Designing a minibinder for a DUF3291 protein

The target is a DUF3291 domain-containing protein from an unclassified Reichenbachiella, or possibly one domain of it. Its sequence is: MYVSVTRLKLKSIWLLPKFVRQSNLISKQAKASPGILKVKLSNRWFRYFYTMTHWNSKEAMQQFMINGEHKEAMRQWSQFVTEVKAYGYESDHPPKWKEARMMIENKGRTTQ

The starting binder has 87 residues: MTFKEKTYLAIDIFEEGVKRGFSPTDIAIILAFAFNPNAWQGDNDDYDDSEDGKKSRAMAKALQALIDSGNATHDDILDELKFMLNQ

Predicted complex (target, then binder):
């Protein structure tokens, strides 16, 4: 399976209600995407917010990422955050959060 | 952070949220994330099973119930925070 992990740092906790609403929209888009296996969300206090998606293939994840509706949702999402890290990898098993967070912390690339 | 430390911080955040003009619902949303490291509930796999973790999840559940009621006041949220400090 292909795993995609994102870590976000929120500009301000006072943006959190709007951020949650936008993140729920993006989660619903992912859950409706062909090849989706799982959508998981996590946070570490107010410091970091994590998303994880599991896909049957890397290609399925890439089609989701280039979707015009998803691109617009990501553009709006960027207004809430000061830092974005992302990491994708092939996995033989569905990772738990401890592994996924370790992968993005160690190998993640800052995208904005 | 212990549950007690989280709750004192949450009261400070609540007071600032009221001062900034946030609704009870939006304040409760912010505070639920303070108490639950996986506030988007459902598919969590790394629960804190300590007493502090259990209390934190109980607080987040109580805040979610206030959100879902659709009629919580600022005082309802503050009263819940104070009540849970004594548990």
């Amino acid at each position: 399976m292909y795993v995609s992990v994102t870590r976000l740092k929120l500009k301000s906790i006072w943006l959190l209600p709007k951020f949650v609403r936008q993140s729920n929209l993006i989660s619903k888009q992912a859950k409706a995407s062909p090849g989706i296996l799982k959508v998981k969300l996590s946070n570490r206090w107010f410091r970091y917010f994590y998303t994880m998606t599991h896909w049957n293939s890397k290609e399925a994840m890439q089609q989701f990422m280039i979707n015009g509706e998803h691109k617009e949702a990501m553009r709006q999402w960027s207004q809430f955050v000061t830092e974005v890290k992302a990491y994708g990898y092939e996995s033989d098993h569905p990772p738990k959060w401890k592994e996924a967070r370790m992968m993005i912390e160690n190998k993640g690339r800052t995208t904005q | 952070m212990t549950f007690k430390e989280k709750t004192y911080l949450a009261i400070d955040i609540f007071e600032e949220g009221v001062k900034r003009g946030f609704s009870p619902t939006d304040i409760a949303i912010i505070l639920a994330f303070a108490f639950n490291p996986n506030a988007w509930q459902g598919d969590n796999d790394d629960y804190d099973d300590s007493e502090d973790g259990k209390k934190s999840r109980a607080m987040a559940k109580a805040l979610q119930a206030l959100i879902d009621s659709g009629n919580a006041t600022h005082d309802d949220i503050l009263d819940e925070l104070k009540f849970m400090l004594n548990q």

The site on the target combines a helical patch, including I13, W14, L16, P17 and R21, with strand residues L41 to R44 and the loop residues W45 and F46. All structures and binding outcomes here are computed rather than measured. Each variant adds a binder mutation to the template, meaning the best design so far, and is compared with it.

Q: Binder loop residue D45 forms a salt bridge with target K40, touches K96 and W97, and hydrogen-bonds to the W97 backbone. Should I worry that D45F might wreck binding?

A: No, predicted binding is about the same, and the template stays. F45 only grazes target W97, and binder D46 loses its salt bridge to target R44. These polar contacts may add little, perhaps because water competes for them.

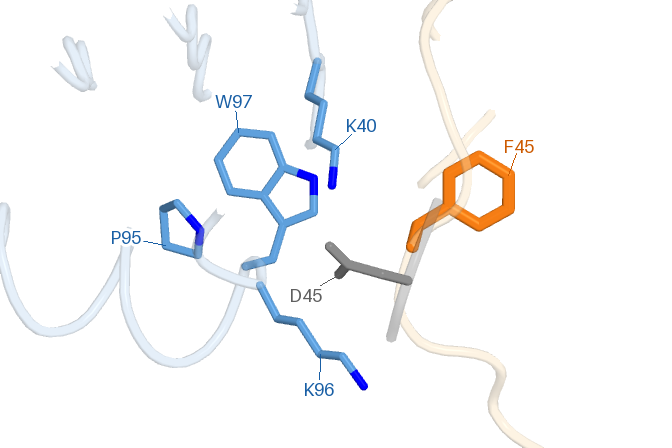
D45F, with the old side chain gray, the new one orange, and target K40, P95, K96 and W97 blue. The close-ups each come from a single predicted structure, whose polar contacts are dashed; the text goes by what most predictions agree on, which may be fewer bonds.

Q: Will the target be bound less tightly after D45Y, which replaces the same aspartate beside target K40, K96 and W97?

A: No, about equally tightly in the model, so D45 remains. The tyrosine finds no lasting contact, which again suggests that this side chain is dispensable.

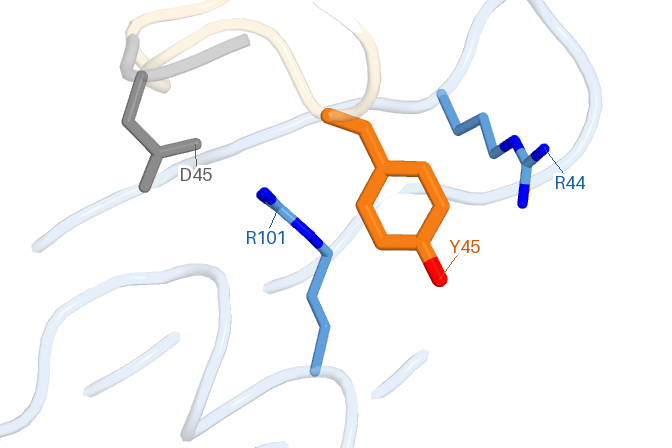
D45Y with target R44 and R101, the old binder overlaid on the new pose.

Q: Binder loop residue N36 only brushes target N43. Is the N36L variant a stronger binder?

A: Yes, it is predicted to be stronger, and it becomes the template. The backbones of binder L36 and P37 gain hydrogen bonds to target N43. Leucine's side chain cannot hydrogen-bond, so it may help by favoring a loop shape that presents the backbone to the target.

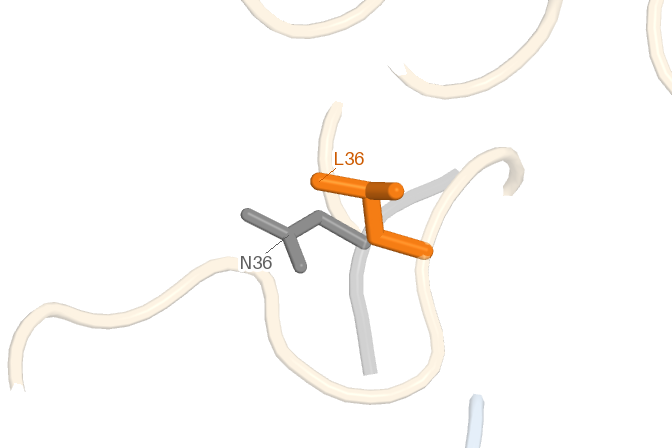
N36L, with no target residue near enough to draw.

Q: Binder loop residue D46 forms salt bridges with target R44 and R101. For the D46A variant, in which direction does binding move, if any?

A: No real shift is predicted, and the template keeps D46. A46 has no stable contact, but binder D45 pairs with target R101 and binder Q41 meets target W97, which may compensate.

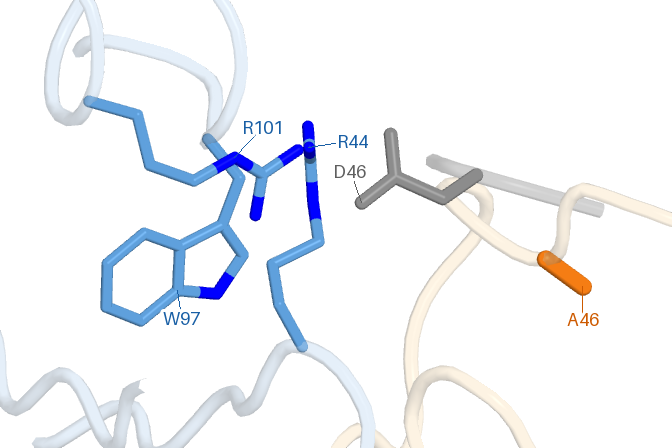
D46A with target R44, W97 and R101.

Q: D26, in binder helix 2, rests against target P17 and forms a salt bridge with R21. Will D26A let the binder engage the target more strongly?

A: No, less strongly by prediction, so it is dropped. Alanine still touches target P17 but cannot pair with R21, suggesting that this charge pair matters.

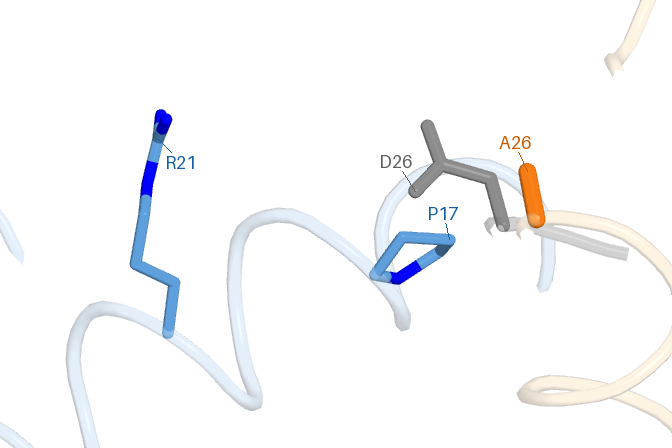
D26A with target P17 and R21.

Q: I30, in binder helix 2, nestles among target W14, L16, P17 and F46. Is this binder improved by I30H?

A: It appears not; predicted binding worsens greatly, and I30 stays. Histidine hydrogen-bonds to the target I13 backbone and still touches W14, L16 and P17, but not F46. Binder I13 also loses contact with target I13. A polar ring probably suits this greasy patch poorly.

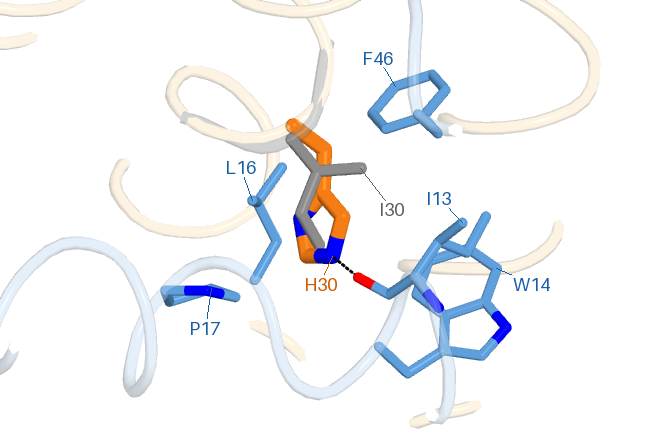
I30H with target I13, W14, L16, P17 and F46.

Q: R20, in binder helix 1, lies against target W14. I'm worried R20D might damage binding. Should I be?

A: Yes, binding is predicted to worsen, and the template is unchanged. D20 makes no lasting contact. Other contacts appear, but the backbones of binder P37 and A39 lose hydrogen bonds to target N43. Aspartate is probably too short, and of unsuitable charge, to cover a tryptophan ring as arginine can.

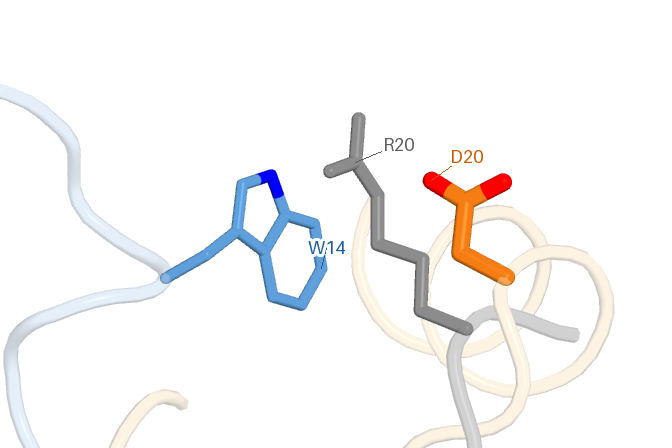
R20D with target W14.

Q: Will the target be bound less tightly after I30W, which replaces the binder isoleucine touching target W14, L16, P17 and F46?

A: Yes, far less tightly in the model, so it is set aside. Tryptophan keeps those partners and adds packing and a hydrogen bond with target I13, while binder I29 gains contact with target L16 and P17. The contacts do not explain the drop, though the large ring may strain the fit.

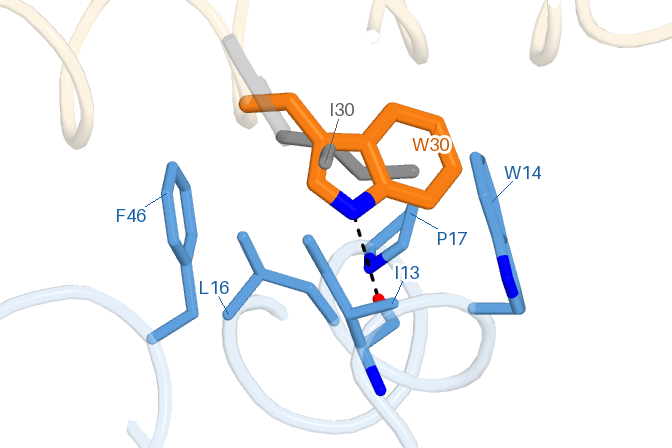
I30W with target I13, W14, L16, P17 and F46.

Q: Binder loop residue N38 touches and hydrogen-bonds to target S42. Is the N38V variant a stronger binder?

A: No, it is expected to bind about as well, and N38 is kept. V38 makes a backbone-to-backbone hydrogen bond with target N43, and binder Q41 bonds to target N24, S27 and K31. Binder P37 and A39 lose bonds to target N43, so gains and losses may cancel.

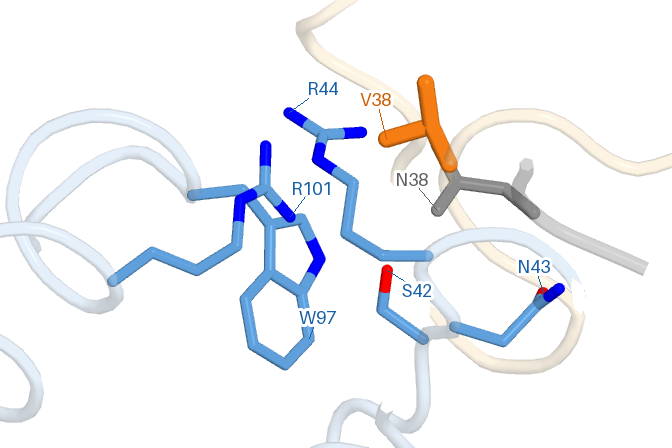
N38V with target S42, N43, R44, W97 and R101.

Q: Binder loop residue Q41 makes only glancing contact with target K31 and L41. Which way, if any, does Q41G move binding?

A: Upward: predicted binding improves, and the template is now N36L/Q41G. G41 just grazes target L41, binder I13 parts from target F46, and binder D45 parts from target W97. These changes do not account for the gain. Glycine may let the loop adopt a more comfortable backbone shape.

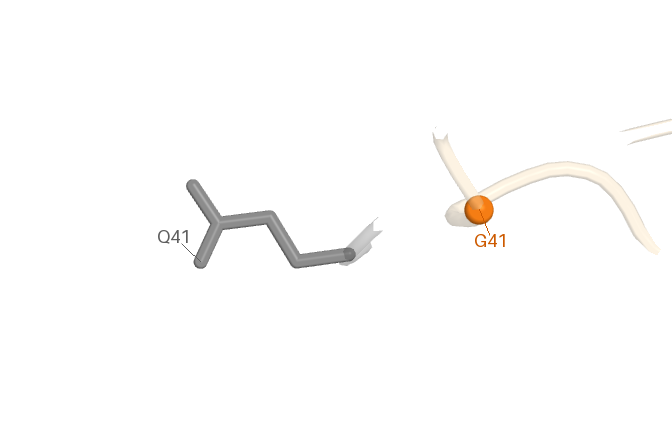
Q41G, the old binder overlaid on the new pose, with no target residue near enough to draw.

Q: Binder loop residue P37 sits against target W45, and its backbone hydrogen-bonds to target N43 and W45. Will P37K let the binder engage the target more strongly?

A: No, the model has it engaging less strongly, so P37 stays. Lysine only skims target S42 and N43. Despite some new packing elsewhere, binder I30, N38 and W40 lose contacts with target F46, N43 and F19, respectively. Proline's rigidity probably holds the loop in register.

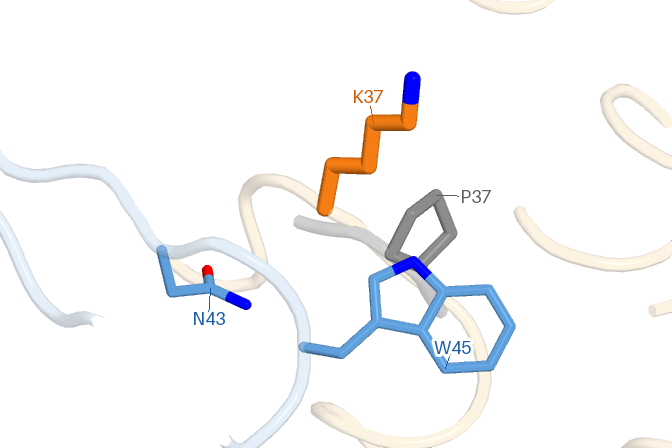
P37K with target N43 and W45.

Q: F22, in the loop between binder helices 1 and 2, leans on target W14. Is this binder improved by F22W?

A: It appears not; computed binding is much worse, and F22 is retained. W22 touches target P17 as well as W14, and hydrogen bonds form elsewhere, but binder N38 loses its bond to the target N43 backbone. The extra bulk may shift how the binder sits.

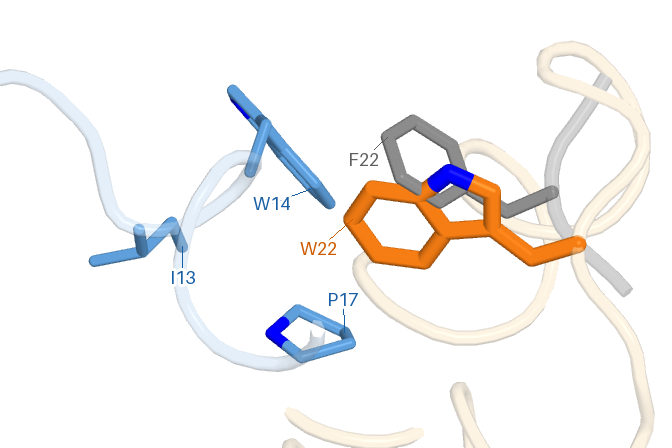
F22W with target I13, W14 and P17.

Q: I30K changes the binder residue that meets target W14, L16, P17 and F46. Should I worry about binding?

A: Yes, it is predicted to worsen sharply, and the mutation is dropped. The modelled pose is too uncertain for contacts to be described. A plausible cause is the cost of burying a charge among nonpolar side chains.

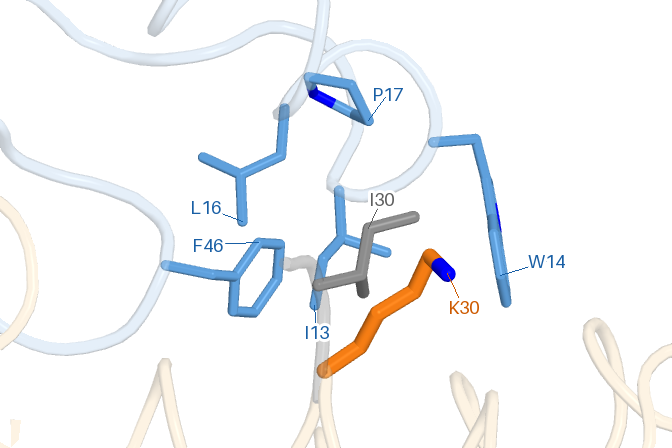
I30K with target I13, W14, L16, P17 and F46.

Q: I29, in binder helix 2, lightly touches target L16, P17 and R21. Will the target be held less tightly after I29P?

A: Yes, much less tightly by prediction, so I29 remains. P29 has no persistent contact, and binder N38 loses its bond to target N43, although binder I13 and D46 gain contacts. Proline lacks the backbone NH that a helix needs, so it probably distorts the segment carrying binder D26, I30 and F33.

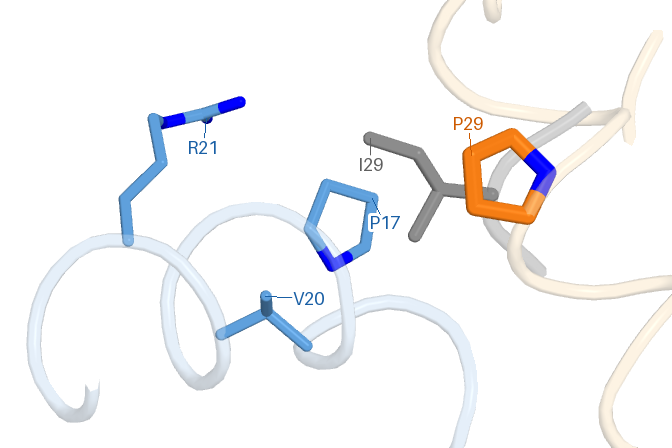
I29P with target P17, V20 and R21.

Q: K6, in binder helix 1, lies against target W45. Is the K6Y variant a stronger binder?

A: No, it is predicted to be far weaker, and K6 is kept. Tyrosine still touches target W45, and binder I13 and D45 gain contacts, but binder P37 and N38 lose hydrogen bonds to the target backbone at W45 and N43. The stiff ring may disturb how the binder loop docks there.

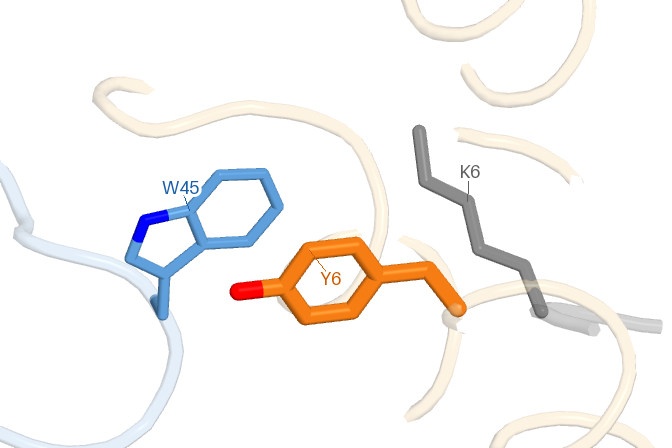
K6Y with target W45.

Q: Binder D26 touches target P17 and pairs with target R21. For the D26L variant, what is the direction of any change in binding?

A: Downward: predicted binding deteriorates greatly, and the template stands. Like alanine, leucine keeps the contact with target P17 and loses the salt bridge. Its larger penalty may come from placing nonpolar bulk beside target R21.

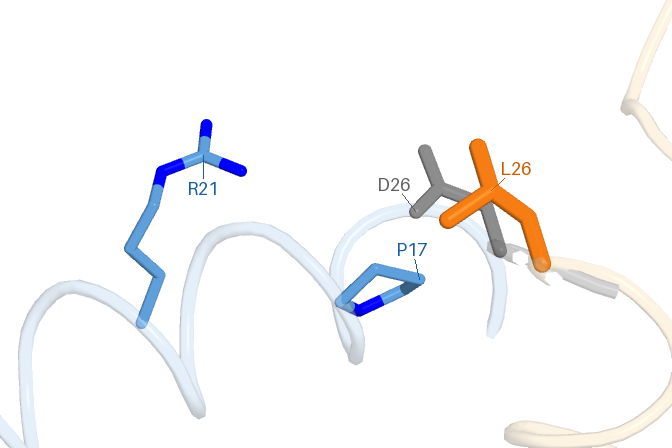
D26L with target P17 and R21.

The best design is N36L/Q41G, which has a confidently modelled interface and is predicted to bind far better than the start: MTFKEKTYLAIDIFEEGVKRGFSPTDIAIILAFAFLPNAWGGDNDDYDDSEDGKKSRAMAKALQALIDSGNATHDDILDELKFMLNQ

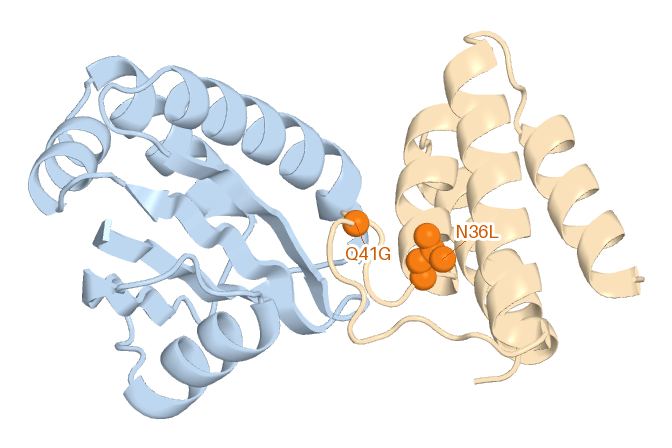
The final complex, with the target pale blue, the binder pale orange, and the N36L/Q41G changes as orange spheres.

The predictions favor a binder that covers the target's hydrophobic patch with closely fitting side chains. Binder position 30 does best with isoleucine, far ahead of histidine, tryptophan or lysine. Against target W14, binder R20 is preferred to aspartate and F22 to tryptophan, and against target W45, binder K6 is preferred to tyrosine. Binder F33 and W40 also make broad contacts, though neither is varied here.

Charge appears to matter at binder D26, opposite target R21, whereas binder D45 or D46 can each be replaced with little predicted effect. In the binder loop running along target N43 to W45, the predictions favor L36, P37 and G41, probably for the backbone shape they allow. They argue against losing the D26 salt bridge, adding bulk or charge at position 30, and putting proline at position 29 of helix 2.